User: The target is the bacterial ribonuclease VapC: MIFIDTSAFLAIENRRDAYHKQALAYRDTILQSGLGLITTDYVLDESYTIIRLRAGHAVAVQFGEDIRASRIIQIEYMTSELLEEAWRIFKSFADKEFSFTDCTSFALMEYLHIDTAFTFDGHFSQYGKFIVRP
The starting binder is an 88-residue minibinder: MKKSSEEAREEFKEAYKEVKDFYEEHAEGGLIFLIFGAGIMEGDATEEELERFEKRLDELEASLDPEDREEFRRLYDRFLEARRRLLQ

Predicted complex (target, then binder):
Amino acid sequence: MIFIDTSAFLAIENRRDAYHKQALAYRDTILQSGLGLITTDYVLDESYTIIRLRAGHAVAVQFGEDIRASRIIQIEYMTSELLEEAWRIFKSFADKEFSFTDCTSFALMEYLHIDTAFTFDGHFSQYGKFIVRP
Amino acid sequence: MKKSSEEAREEFKEAYKEVKDFYEEHAEGGLIFLIFGAGIMEGDATEEELERFEKRLDELEASLDPEDREEFRRLYDRFLEARRRLLQ
């Protein structure tokens, strides 16, 4: 199972994204491997907001409908326990520019023992516990 | 029969790939191939999943220049025929 974040969704969805070609190539690798994807409601909130801004309301709705219809992408909703862990992570890294959304992702990945992230966000590397792909 | 099924699956994979490549050269929203691709390729997509996929292809077709639209229609017709054969 591989964690997918906002930067990867944007890279797949937007042909003009700097990482578009890399994102499509890795997407195809995941599809061939049969591995599942996991993300969070916090990542989706961020993704809907950015897609609406860049591509419009209809495109953001279509993205959301596709995610919700997916049998490949599992959506994990933040629990009180995960949010408390995310808060502890957020407090611990005063010298990093991790968003709270990043910290929820890190907390979920640790909780579920997910070691690999599909991301273009350098924060996943800076946290130092995960394999970053591509 | 077994041989024919394998041939139908390979023809379908080729036709699917051509539609996918064309779509990705012309349109946003490549996530649909991750989300629906496995079900479409394995022949177990639901009616709703297929309708969502086909609606996206219809939207692409409507946005294309006449020459690109003619090419896309050829690829899409081949995809539909190959899928029909796969499901027989």
Where do they meet?

Advisor: The binder's second helix lies against a hydrophobic patch that includes target Phe9, Ile12, Phe63 and Ile67. Around it, the first helix and following loop reach target Arg15 and Arg27, and the third helix reaches target Asp66 and Arg71. Every structure and outcome here is computed, not measured. Each variant is compared with the template, the best design so far.

User: What does E28Q/A38M do to the binder?

Advisor: It ranks about level, so the template stays. Gln28, like the glutamate, hydrogen-bonds to the backbone of target Arg15, which needs no charge. Met38 makes fuller contact with target Leu31, without net benefit.

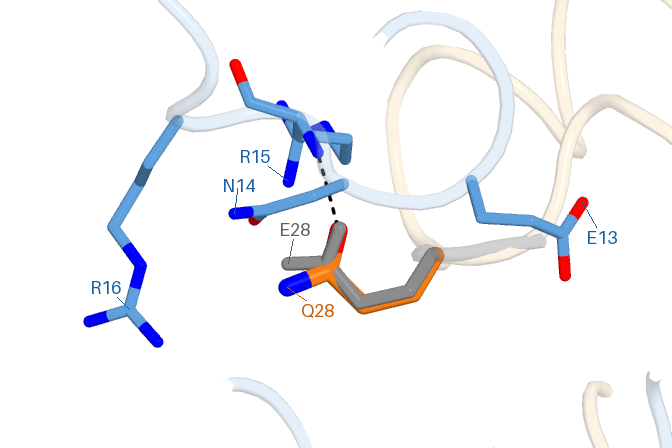
E28Q beside target Glu13, Asn14, Arg15 and Arg16, with the old side chain gray, the new one orange and target residues blue. Dashes in these pictures mark polar contacts in a single prediction; the text counts only contacts that most of the models share.

User: And P66G, in a binder loop?

Advisor: That ranks higher and becomes the template. Neither proline nor glycine has a lasting target contact here, so the interface doesn't explain the gain. A more flexible loop may help.

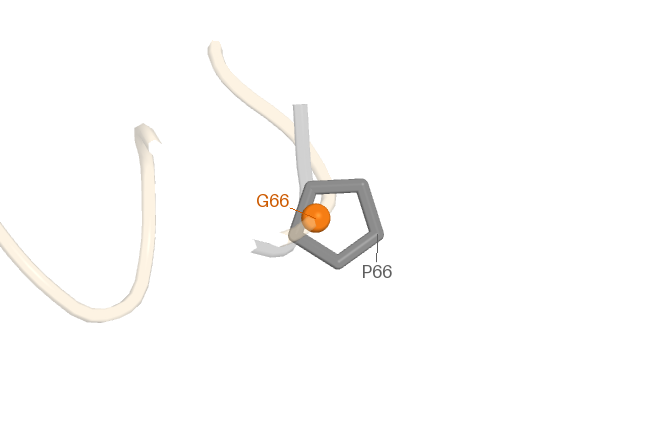
P66G, with no target residue near enough to draw.

User: What about E28D?

Advisor: It ranks higher and is carried forward. Asp28 keeps the hydrogen bond to the backbone of target Arg15 and adds a salt bridge with that arginine. The shorter side chain probably places its charge better.

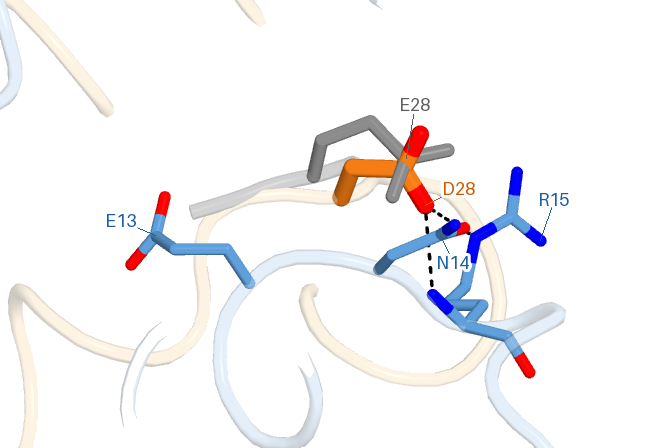
E28D with target Glu13, Asn14 and Arg15.

User: How does E24M/F36N fare?

Advisor: Far lower, and it is dropped. The complex has no reliable predicted arrangement, so the new contacts are unknown. Methionine cannot reproduce Glu24's salt bridge to target Arg27, and asparagine replaces a ring that grazed target Asp66. Either swap could be responsible.

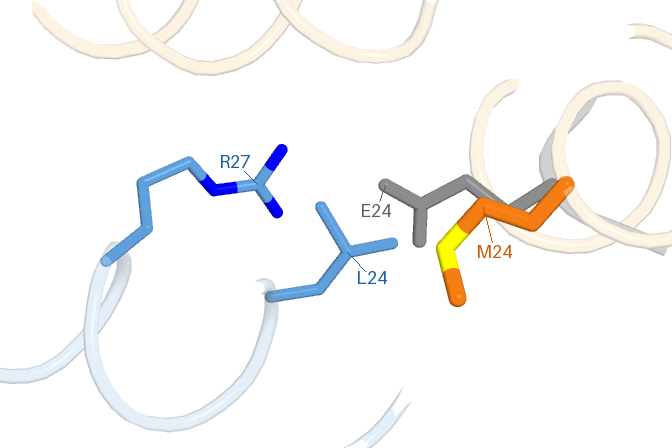
E24M with target Leu24 and Arg27.

User: What happens with L31E?

Advisor: The variant ranks lower. Binder Leu31 nestles among target Phe9, Ile12, Glu13, Phe63 and Ile67, with a hydrogen bond to Glu13 involving the backbone. Glutamate retains only the Phe63 contact and brings negative charge near target Asp66, a likely poor match for this greasy pocket.

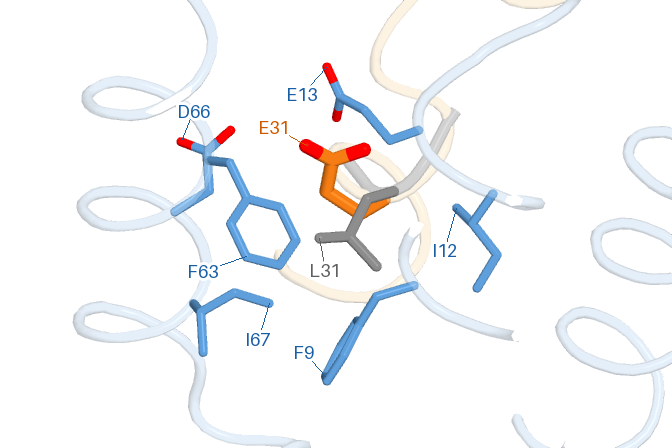
L31E among target Phe9, Ile12, Glu13, Phe63, Asp66 and Ile67.

User: And G30A/F33A, in the same helix?

Advisor: This pair ranks lower. Ala30 keeps glycine's backbone hydrogen bond to target Arg27, and Ala33, like the phenylalanine, only brushes target Arg27 and Leu31. Elsewhere, binder Lys20 loses its salt bridge to target Asp28, and binder Ile35 leaves target Ile67. The helix may have shifted, but neither swap can be singled out.

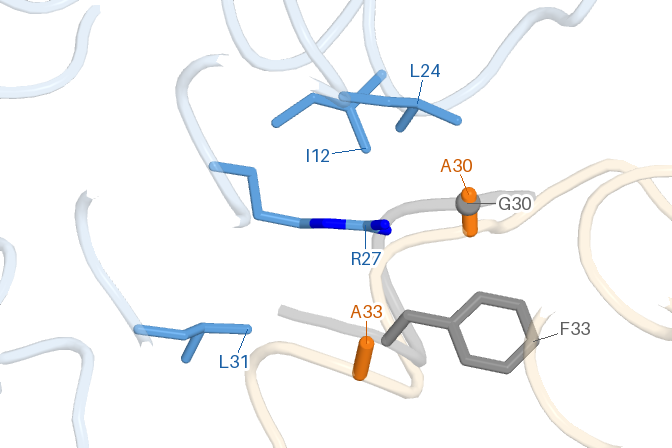
G30A/F33A with target Ile12, Leu24, Arg27 and Leu31.

User: What comes of E24D/G39L?

Advisor: It ranks far higher and is the new template. Asp24 preserves the salt bridge to target Arg27 and also touches target Leu24. Leu39 lies against target Arg71 and Ile72, where glycine hardly reached Arg71. Filling that space plausibly helps, though the swaps share the credit. The gain comes despite lost salt bridges from binder Asp44 to target Arg71 and binder Arg52 to target Asp66.

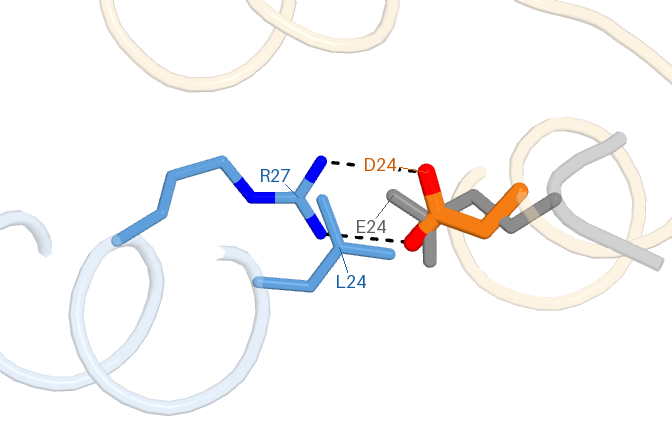
E24D next to target Leu24 and Arg27.

User: What about I35V?

Advisor: The ranking is essentially unchanged, and the template stays. Ile35 touches target Asp66, Ile67, Ser70 and Ile73, while the smaller valine keeps Ser70 and Ile73. Binder Phe33 settles against target Arg27, perhaps compensating.

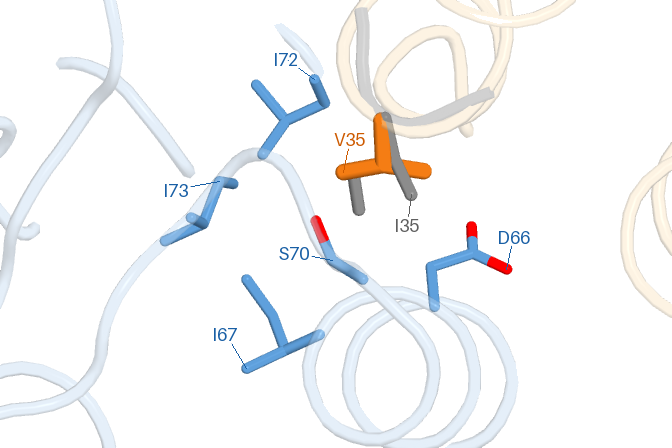
I35V with target Asp66, Ile67, Ser70, Ile72 and Ile73.

User: And A27H/E49D?

Advisor: Lower, so neither is kept. His27 only skims target Arg15, as alanine did, and Asp49 retains the salt bridge to target Arg71. These contacts don't account for the drop.

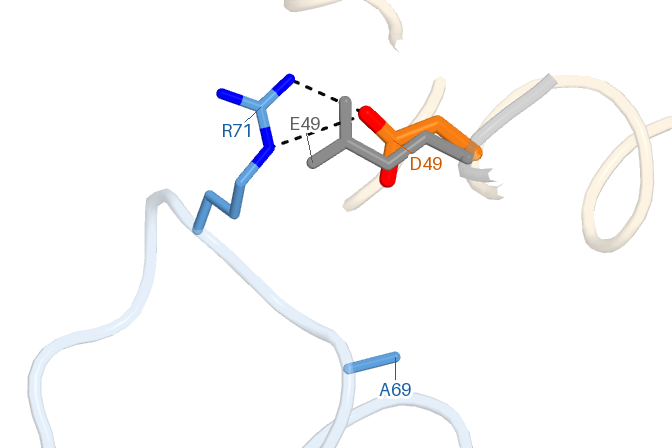
E49D with target Ala69 and Arg71.

User: How does L31V compare?

Advisor: It ranks lower. Valine still meets target Phe9, Glu13 and Phe63, but loses leucine's contacts with Ile12, Ile67 and Ile73. Together with the glutamate result, this suggests the pocket needs both hydrophobicity and reach.

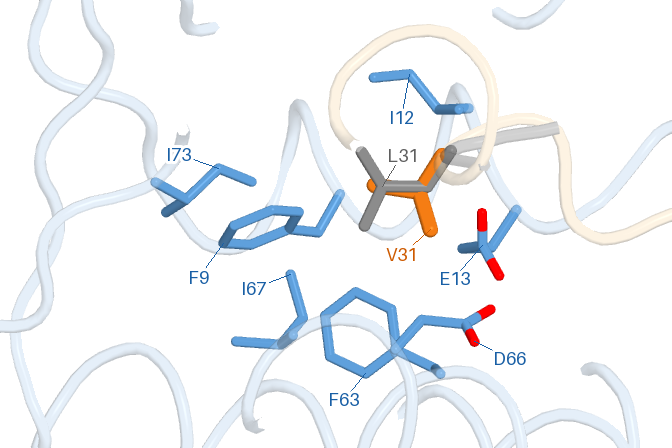
L31V among target Phe9, Ile12, Glu13, Phe63, Asp66, Ile67 and Ile73.

User: What does E42A/E51R do?

Advisor: It ties with the template, more or less, and is not kept. These positions in the second and third helices hold no persistent target contact before or after, which may be why their charge matters little.

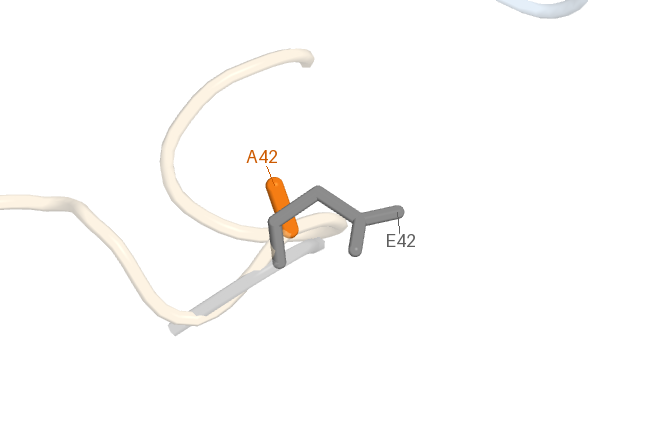
E42A, with no target residue within drawing range.

User: What about Y16F/I35V?

Advisor: This variant ranks higher and becomes the template. Phe16, like tyrosine, only grazes target Leu31. Val35 touches target Asp66 and Ser70, giving up Ile67 and Ile73. Binder Phe33 gains contact with target Arg27, and binder Met41 with target Leu31. Since I35V alone was neutral, Y16F probably makes the difference, alone or in combination, perhaps by changing how the binder's helices fit together.

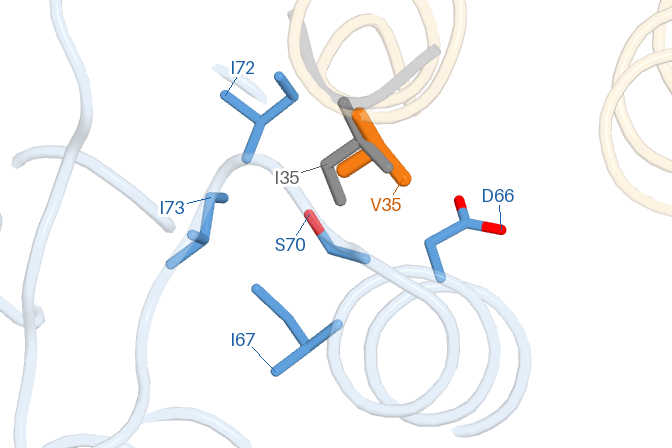
I35V beside target Asp66, Ile67, Ser70, Ile72 and Ile73.

User: And F36Y/A38P?

Advisor: It ranks about the same and is left behind. Tyr36 trades phenylalanine's contact with target Ala69 for contact and a hydrogen bond with target Asp66. Pro38 sits closer to target Leu31 and Ile72 than alanine does, though proline can strain a helix.

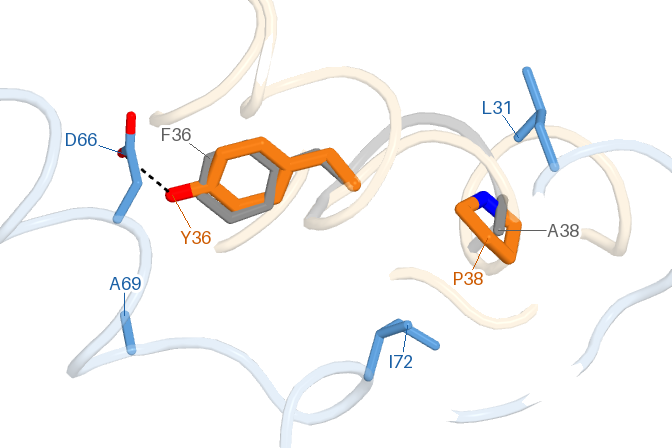
F36Y/A38P with target Leu31, Asp66, Ala69 and Ile72.

User: How about A38P/D44L?

Advisor: There is no real change, so the template holds. Pro38 again rests against target Leu31 and Ile72, while binder Phe36 loses target Ala69. Leu44 retains aspartate's backbone hydrogen bond to target Arg71.

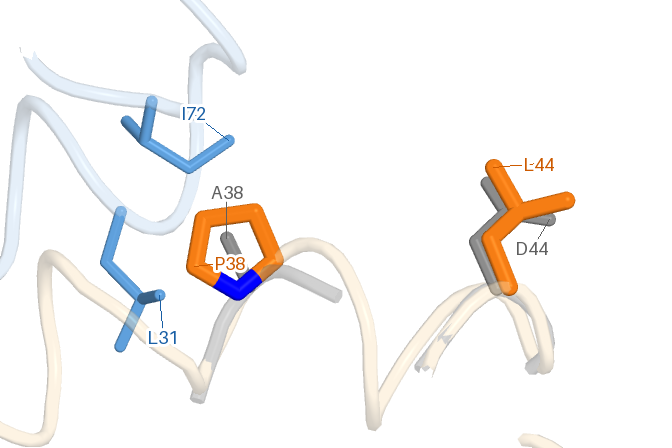
A38P/D44L with target Leu31 and Ile72.

User: What happens with I32N/L34I?

Advisor: The pair ranks far lower. Asn32, like isoleucine, has only glancing contact with target Asp66. Ile34 keeps target Arg27 and Leu37 but exchanges Ile30 and Leu31 for Ile72 and Ile73. Both new residues favor helices less than those they replace, so either might unsettle this central helix.

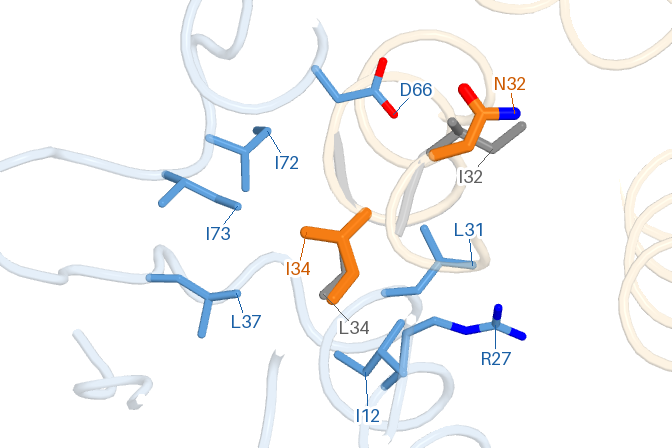
I32N/L34I with target Ile12, Arg27, Leu31, Leu37, Asp66, Ile72 and Ile73.

User: And D44L alone?

Advisor: It ranks on a par with the template and is not adopted. The backbone hydrogen bond from this loop to target Arg71 persists, so the side chain seems to matter little.

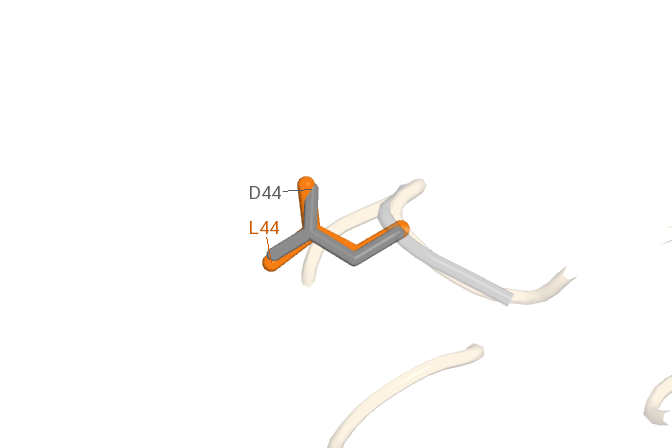
D44L, with no target residue close enough to show.

User: What about S5T?

Advisor: The ranking hardly moves, and serine stays. Neither residue engages the target consistently from this end of the first helix.

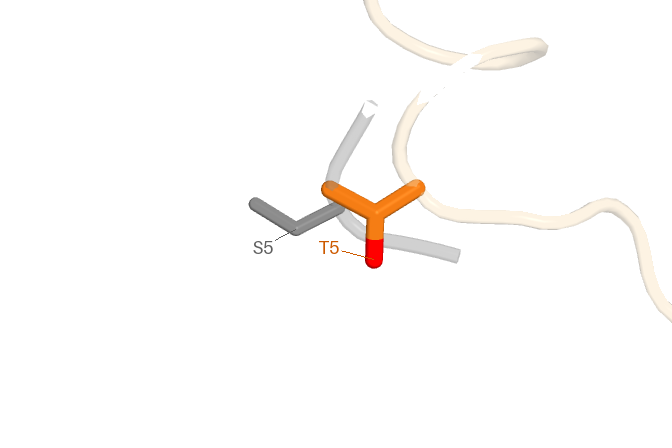
S5T, with no target residue near enough to appear.

User: And L80R?

Advisor: It ranks about even and is not kept. Neither side chain makes a stable target contact from the fourth helix. Binder Arg56 gains a hydrogen bond to target Gln62, with no evident benefit.

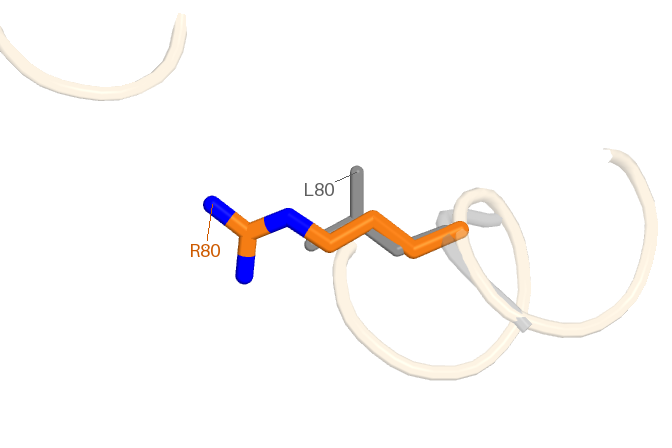
L80R, with no target residue in drawing distance.

User: Which design is best overall?

Advisor: The one carrying Y16F/E24D/E28D/I35V/G39L/P66G. It ranks far higher than the start, and its interface is predicted with confidence.
Its sequence is: MKKSSEEAREEFKEAFKEVKDFYDEHADGGLIFLVFGALIMEGDATEEELERFEKRLDELEASLDGEDREEFRRLYDRFLEARRRLLQ

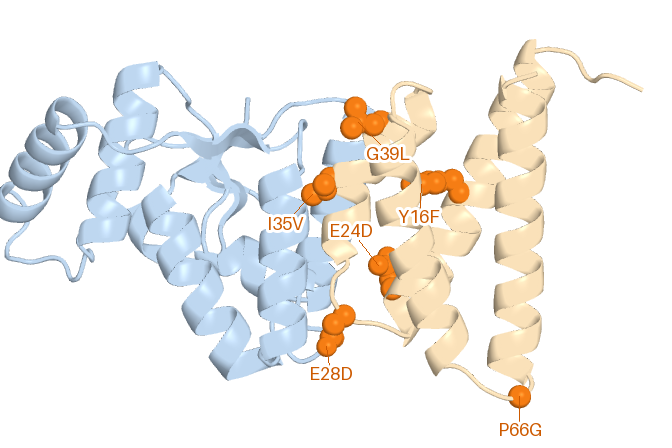
The whole final complex, with the target pale blue, the binder pale orange and side chains that differ from the start as orange spheres.

User: So what does this target want from a binder?

Advisor: The predictions favor a hydrophobic second helix, anchored by binder Leu31 in the pocket around target Phe9, Ile12, Phe63 and Ile67. Binder Leu34 covers target Ile30, Leu31 and Leu37, and binder Leu39 reaches target Arg71 and Ile72, although both positions were changed only in pairs. Binder position 35 accepts isoleucine or valine, and position 36 phenylalanine or tyrosine.

At the rim, they favor acidic residues facing the target's arginines: binder Asp28 at Arg15, Asp24 at Arg27 and Glu49 at Arg71. Binder Gly29 and Gly30 supply backbone hydrogen bonds to target Glu13. Binder Phe16 and Gly66 appear to help indirectly.

They disfavor an acidic or shorter side chain at binder position 31, as well as the pairs G30A/F33A and A27H/E49D, and above all E24M/F36N and I32N/L34I. Extra contact alone, as at binder position 38, does not guarantee a higher rank.